Side chain by side chain: a nanobody against a cystatin domain

The target is a cystatin domain-containing protein from Diphyllobothriidae: MPGGWRPLSQVEMNSETFREAVTASLEELGDESRGCCSYFLQKVLSGTQQTVAGVRYEWFMKVYPVLLSSNRGCAEVCNAASEETPTYSASAWVKPYADPKKVEVSVRQV

The starting nanobody, numbered sequentially along its chain, is: EVQLVESGGGVVQPGRSLRLSCAASGFTFSDYIMHWVRQAPGKGLEWIGNIFVDGGTDYNPSLKSLVTISRDDSTNTLYLQMNSLRAEDTAIYYCARPSDDDNVWTTDPRALAYWGKGTLVTVSS

Predicted starting complex, target first:
Amino acid sequence: MPGGWRPLSQVEMNSETFREAVTASLEELGDESRGCCSYFLQKVLSGTQQTVAGVRYEWFMKVYPVLLSSNRGCAEVCNAASEETPTYSASAWVKPYADPKKVEVSVRQV
Amino acid sequence: EVQLVESGGGVVQPGRSLRLSCAASGFTFSDYIMHWVRQAPGKGLEWIGNIFVDGGTDYNPSLKSLVTISRDDSTNTLYLQMNSLRAEDTAIYYCARPSDDDNVWTTDPRALAYWGKGTLVTVSS
Repeated sequence: MPGGWRPLSQVEMNSETFREAVTASLEELGDESRGCCSYFLQKVLSGTQQTVAGVRYEWFMKVYPVLLSSNRGCAEVCNAASEETPTYSASAWVKPYADPKKVEVSVRQV
Repeated sequence: EVQLVESGGGVVQPGRSLRLSCAASGFTFSDYIMHWVRQAPGKGLEWIGNIFVDGGTDYNPSLKSLVTISRDDSTNTLYLQMNSLRAEDTAIYYCARPSDDDNVWTTDPRALAYWGKGTLVTVSS
């Protein structure tokens, strides 16, 4: 693995920097739903970090949607009818300062 | 043995504030993420929020404007400040702690290992 990536410990999973990364990914999911739902963390499953200028993360998490709208199609957009809590793959770069954003994030359901 | 004891519940008028306490014993309180959860009559568990070991907090977005969680590690006490209470805030309020092996960020009450007996808050005119 290039760049000295290492597994997240429990302490690192609870760090302020990692919390910023997870929060940004949940906000990104909400934005992608265009007002259909908010997203809430159930649990982080595993992850890795790389210390660079700031910290880079890659992780998997269980995240569930909560519908904000009964508009047609929102349940399908948010996958809100699923019995199993969906798993998402996410990556982030939490920079030491904002330029232009403090946290650059990517998240997708897997 | 892990013990969590909530207090401060009672009958309160709408629009008022209330502070709940949770006294912890039997473990190193300062090492654990601590949670508040509530259950309204006839409803499921609703996660309110948590407080991390560094003092950072995370809240249920629907409750964020109404609640503040704090901790005092010198007295092993967790607090929930609730403001502008409404009838729908009537519930049993619990404090909870994750297991040793899973002391990480979660918002799912079913993932929490240790619970207090709860304290009842009734918001009524």

All structures and outcomes here are computed predictions, untested by experiment.

The first round puts threonine in place of the binder's Asp101, a CDR3 residue that only grazes the target's Gln10. What's the binding verdict?

Result: indifferent, with no real change predicted. Threonine grazes Gln10 too, so the negative charge seems to contribute little here. The starting design remains the running best.

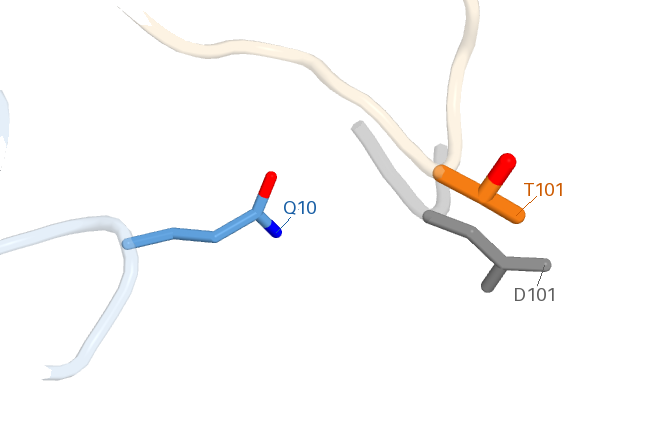
Threonine (orange) in place of the binder's Asp101 (gray), with the target's Gln10 (blue). These views use one predicted model apiece and draw its polar contacts as dashes; the description keeps to bonds found in a majority of the models.

If glutamate went in place of the same Asp101, with its faint contact to the target's Gln10, would binding suffer?

Result: no, it is predicted to hold steady. The longer acid makes no more of Gln10 than the shorter one, suggesting a tolerant spot on the rim of the interface. Asp101 stays.

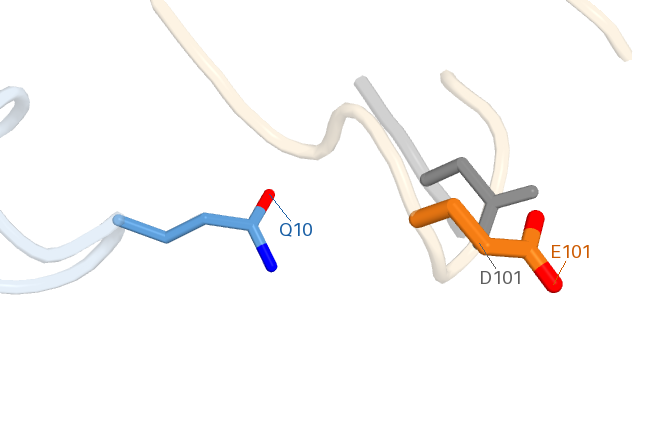
Glutamate in place of Asp101, with the target's Gln10.

Further along CDR3, Val104 rests against the target's Gln10. Would threonine in place of Val104 make a stronger or a weaker candidate?

Result: stronger, by prediction, and this becomes the running best. Thr104 lies against the target's helical Gln10 and Met13 and hydrogen bonds to its Lys43. Nearby, the binder's Thr107 shifts its backbone pairing from the target's Leu41 to Gln42, and the binder's Asp108 loses its hydrogen bond to Gln42. Threonine probably suits this partly polar spot because it keeps valine's shape while adding a hydroxyl.

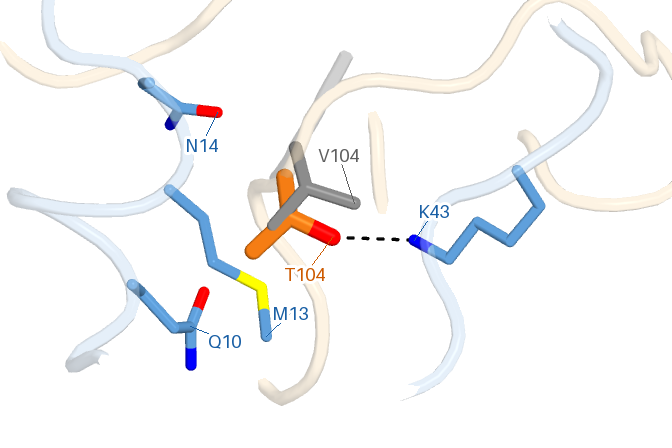
Threonine in place of Val104, with the target's Gln10, Met13, Asn14 and Lys43.

Thr107 of CDR3 meets a target strand, bonding through its hydroxyl to the backbone of Leu41 and pairing backbone to backbone with Gln42. What's the verdict on leucine in place of Thr107?

Result: unfavorable, with far weaker predicted binding. Leucine leans on Leu41 but makes neither bond, and the binder's Asp54 ends up near the like charge of the target's Glu16. Nonpolar contact apparently cannot make up for the lost hold on the strand. Leucine is dropped.

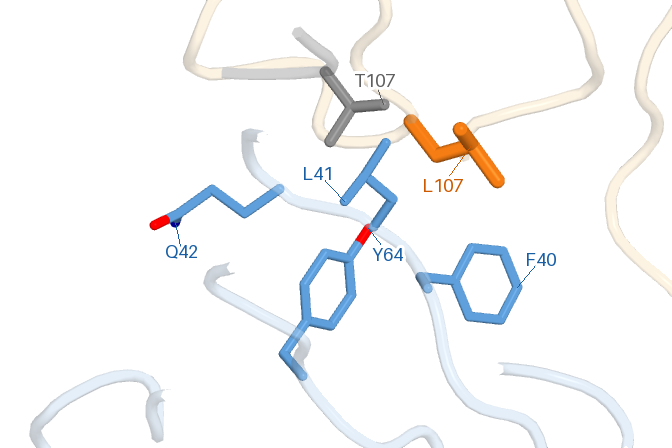
Leucine in place of Thr107, with the target's Phe40, Leu41, Gln42 and Tyr64.

Next door in CDR3, Thr106 hydrogen bonds to the backbone of the target's Gln42. With phenylalanine in place of Thr106, would binding suffer?

Result: yes, predicted binding suffers. The ring settles against the target's Lys43 but has no hydroxyl to offer the backbone, which is probably a poor exchange. Thr106 stays.

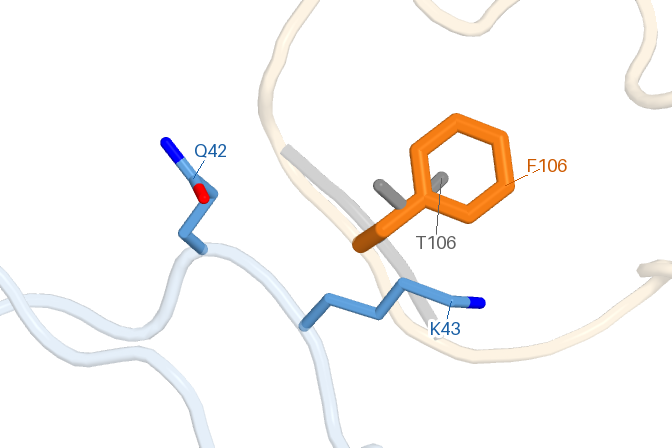
Phenylalanine in place of Thr106, with the target's Gln42 and Lys43.

Trp105 of CDR3 nestles against Arg19 and Val22 on the target's helix and Leu41 on its strand, while its backbone bonds to the target's Asn14. Would aspartate in place of Trp105 make a stronger or a weaker candidate?

Result: far weaker, by prediction. Aspartate only skims the target's Asn14, Leu41, Gln42, Lys43 and Val44. A short, charged side chain presumably cannot fill the largely nonpolar space between helix and strand as the broad ring does. Trp105 is kept.

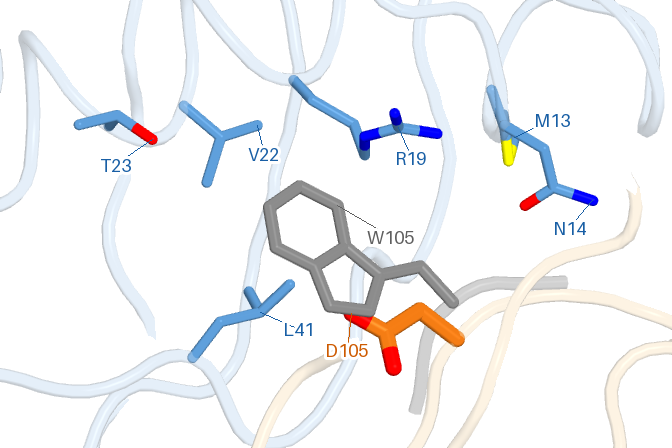
Aspartate in place of Trp105, with the target's Met13, Asn14, Arg19, Val22, Thr23 and Leu41.

The binder's Thr107 still bonds to the target's backbone at Leu41 and Gln42. What's the verdict on glutamine in place of Thr107?

Result: favorable, with far stronger predicted binding and a new running best. Gln107 lies against the target's Phe40 and Leu41, bonds to the Leu41 backbone through both side chain and backbone, and makes a backbone hydrogen bond to the target's Tyr64. The binder's framework residues Trp47 and Asn60 now meet Phe40, and its Asp108 regains the bond to Gln42, though its Asn103 loses a backbone bond to the target's Gln10. Glutamine seems to combine enough length for close packing with the polar tip that leucine lacks.

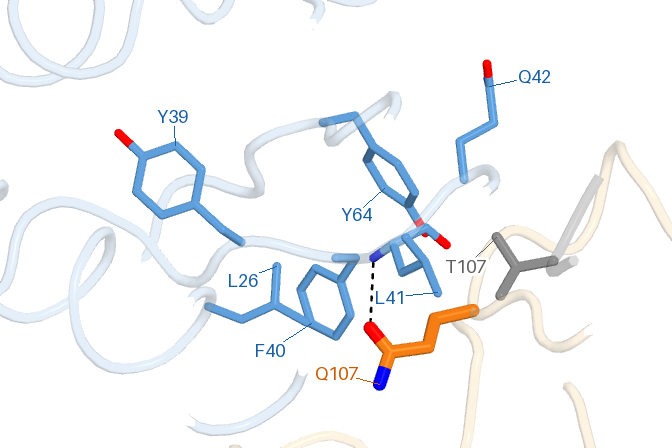
Glutamine in place of Thr107, with the target's Leu26, Tyr39, Phe40, Leu41, Gln42 and Tyr64.

If tyrosine went in place of Gln107, which now engages the target's Phe40, Leu41 and Tyr64, would binding suffer?

Result: yes, predicted binding suffers greatly. Tyrosine preserves the packing and the bonds made by the residue's own backbone, but the side chain's bond to the Leu41 backbone disappears. Its rigid ring probably cannot put a donor in the right place. Leucine lacks that bond too, which points to its importance. Gln107 stays.

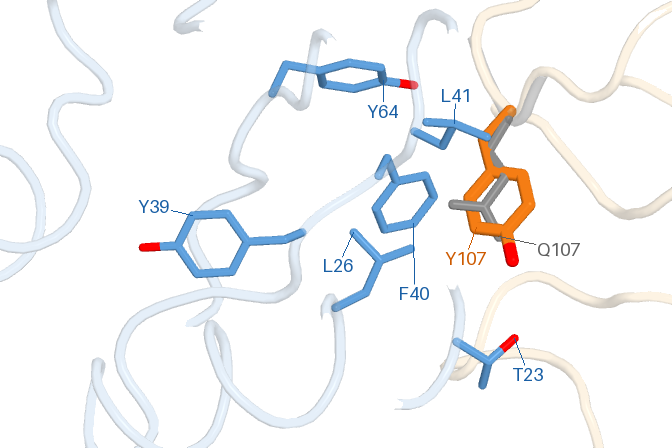
Tyrosine in place of Gln107, with the target's Thr23, Leu26, Tyr39, Phe40, Leu41 and Tyr64.

Arg110, late in CDR3, lightly brushes the target's Gln42, Tyr64 and Thr85. Would glutamine in place of Arg110 make a stronger or a weaker candidate?

Result: neither, as the two are predicted to be about equivalent. Glutamine makes no lasting contact with the target, so arginine's glancing touches probably count for little. The running best keeps Arg110.

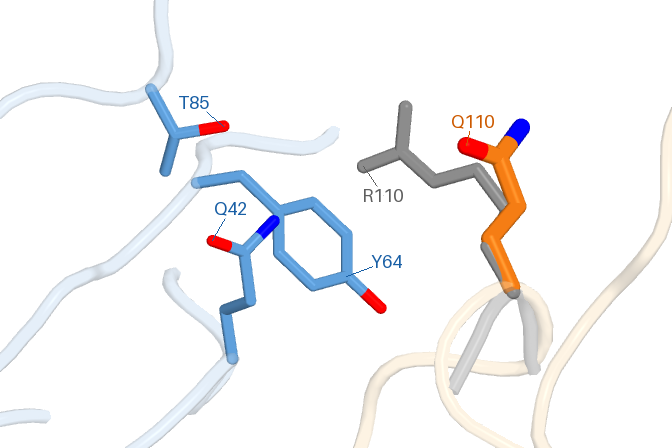
Glutamine in place of Arg110, with the target's Gln42, Tyr64 and Thr85.

Over in CDR2, Asp58 has no consistent contact with the target. What's the verdict on leucine in place of Asp58?

Result: favorable, with stronger predicted binding, and Leu58 joins the running best. Leucine itself only just reaches the target's Arg19 and Thr23. Elsewhere, the binder's Trp105 gains a bond to the backbone of the target's Met13 and rests against Asn14, while the binder's Thr106 adds a bond to the target's Leu41 backbone. The benefit may be indirect, through a better seated CDR3, though leucine's own contacts do not show how.

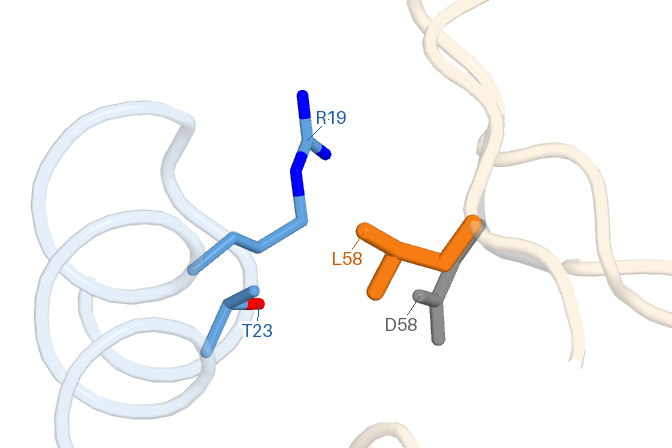
Leucine in place of Asp58, with the target's Arg19 and Thr23.

Tyr32 in CDR1 sits away from the target. With phenylalanine in place of Tyr32, would binding suffer?

Result: no, it is expected to hold steady. Phenylalanine does not engage the target either, which likely explains why the missing hydroxyl goes unnoticed. Tyr32 stays.

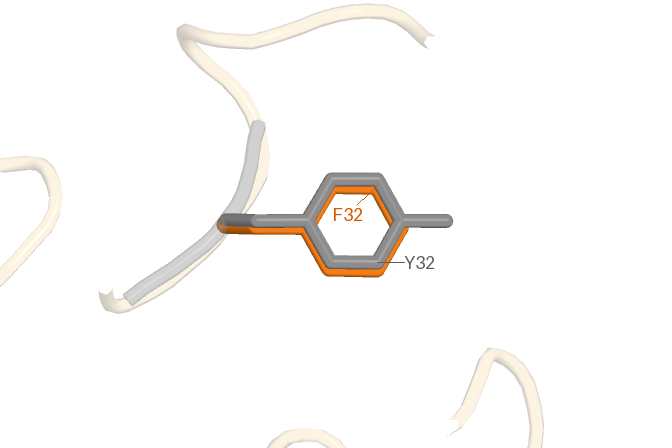
Phenylalanine in place of Tyr32, with no target residue near enough to draw.

Phe52 of CDR2 lies against Arg19 on the target's helix. Would asparagine in place of Phe52 make a stronger or a weaker candidate?

Result: weaker, by prediction. Asparagine still meets Arg19 and adds a hydrogen bond to the backbone of the target's Asn14. However, the binder loses its salt bridges from Asp54 to the target's Arg19 and from Asp102 to the target's Lys43, along with its Asn103 backbone bond to Asn14. The ring may help position the surrounding loops, and it is retained.

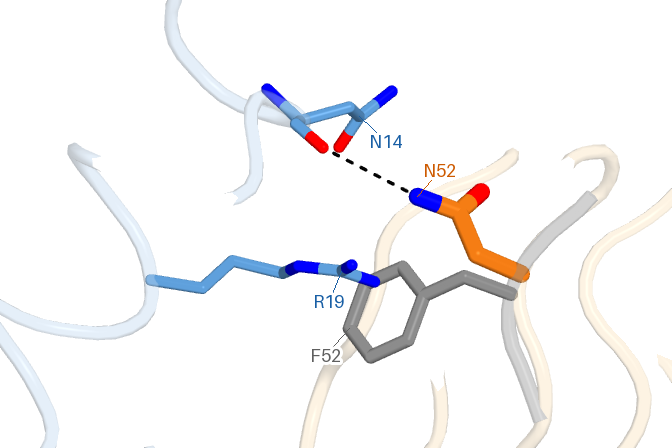
Asparagine in place of Phe52, with the target's Asn14 and Arg19.

What's the verdict on tyrosine in place of Phe52, the same ring beside the target's Arg19?

Result: unfavorable, with weaker predicted binding. Tyrosine keeps the Arg19 contact and the binder's Leu58 now leans on Arg19 too, but its Trp105 no longer rests against the target's Asn14. The added hydroxyl may disturb the fit, although these small shifts do not fully explain the drop. Phe52 stays.

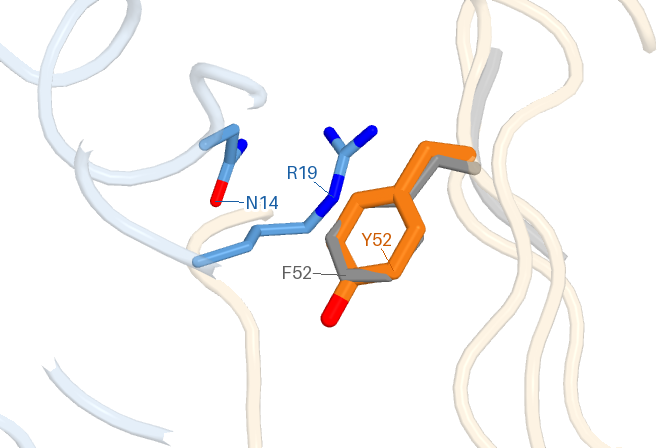
Tyrosine in place of Phe52, with the target's Asn14 and Arg19.

In the running best, Thr106 bonds to the target's backbone at both Leu41 and Gln42. With asparagine in place of Thr106, would binding suffer?

Result: yes, it is predicted to suffer. Asparagine touches Gln42 without making either bond, and the target's Lys43 loses its links to the binder's Asp102 and Thr104. New contacts from the binder's Phe52 and Leu58, to the target's Asn14 and Arg19 respectively, do not compensate. Polarity alone seems insufficient without threonine's geometry, so Thr106 stays.

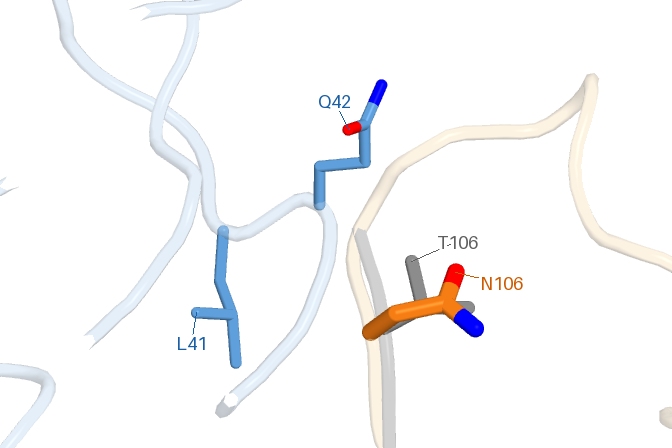
Asparagine in place of Thr106, with the target's Leu41 and Gln42.

Would isoleucine in place of Thr106, which holds that same stretch of target backbone, make a stronger or a weaker candidate?

Result: far weaker, by prediction. Isoleucine hardly reaches the target's Leu41 and Gln42, and the binder's Thr104 loses its bond to the target's Lys43. Isoleucine branches as threonine does but is bulkier and has no hydroxyl, so a compact, well placed donor is probably what matters. The running best is unchanged.

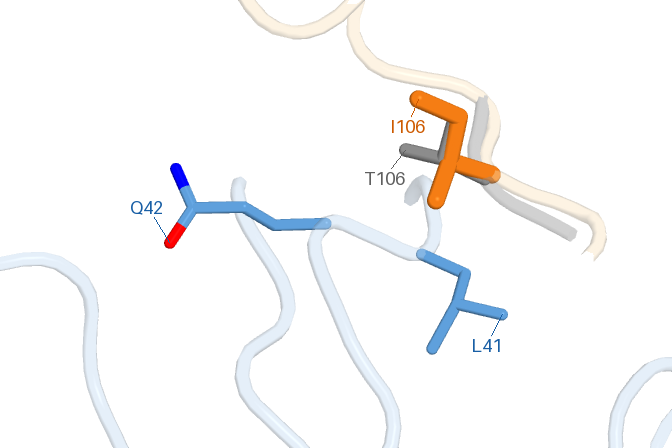
Isoleucine in place of Thr106, with the target's Leu41 and Gln42.

Asp108 of CDR3 sits against the target's Gln42 and Tyr64 and hydrogen bonds to Gln42. What's the verdict on serine in place of Asp108?

Result: indifferent, with no real change in predicted binding. Serine stays against both residues without the hydrogen bond, suggesting that this bond is dispensable. Asp108 remains.

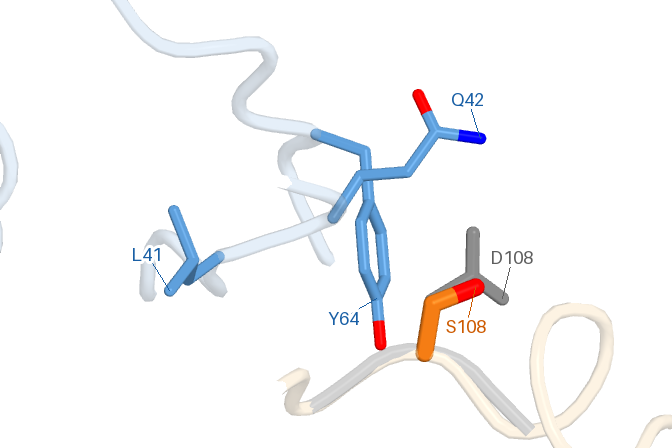
Serine in place of Asp108, with the target's Leu41, Gln42 and Tyr64.

The best design overall carries three substitutions: leucine in place of Asp58, threonine in place of Val104 and glutamine in place of Thr107. It is predicted to bind far better than the start, and its interface is modelled with confidence. Its sequence is: EVQLVESGGGVVQPGRSLRLSCAASGFTFSDYIMHWVRQAPGKGLEWIGNIFVDGGTLYNPSLKSLVTISRDDSTNTLYLQMNSLRAEDTAIYYCARPSDDDNTWTQDPRALAYWGKGTLVTVSS

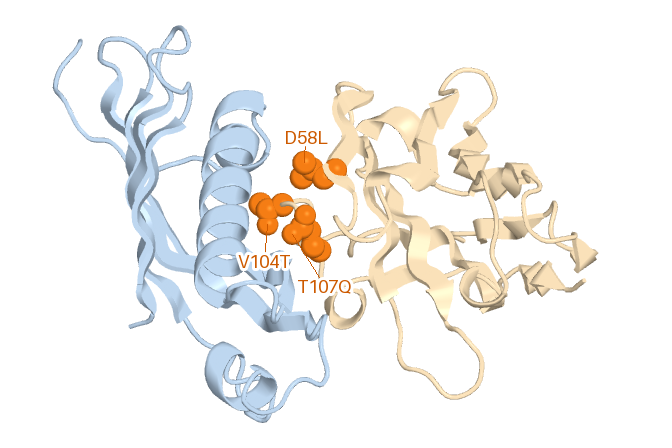
The whole final complex, with the target in pale blue, the binder in pale orange and the side chains that differ from the start as orange spheres.

The predictions favor a binder whose CDR3 positions 104 to 107 carry the interface. They call for a small hydroxyl-bearing residue at 104 beside the target's Lys43, a large aromatic at 105 between helix and strand, threonine at 106 to bond to the strand's backbone, and glutamine at 107 to bond to that backbone while lying against the target's Phe40 and Leu41.

Around this core, they favor phenylalanine at 52 against the target's Arg19 and leucine over aspartate at 58. The best design also keeps salt bridges from Asp54 and Asp102 to the target's Arg19 and Lys43, and gathers framework residues Trp47, Asn60 and Pro61 around the target's Phe40. Binder positions 32, 101, 108 and 110 tolerate the substitutions tried. The predictions disfavor a small acid at 105, asparagine or tyrosine at 52, and side chains at 106 or 107 that give up hydrogen bonds to the target's backbone.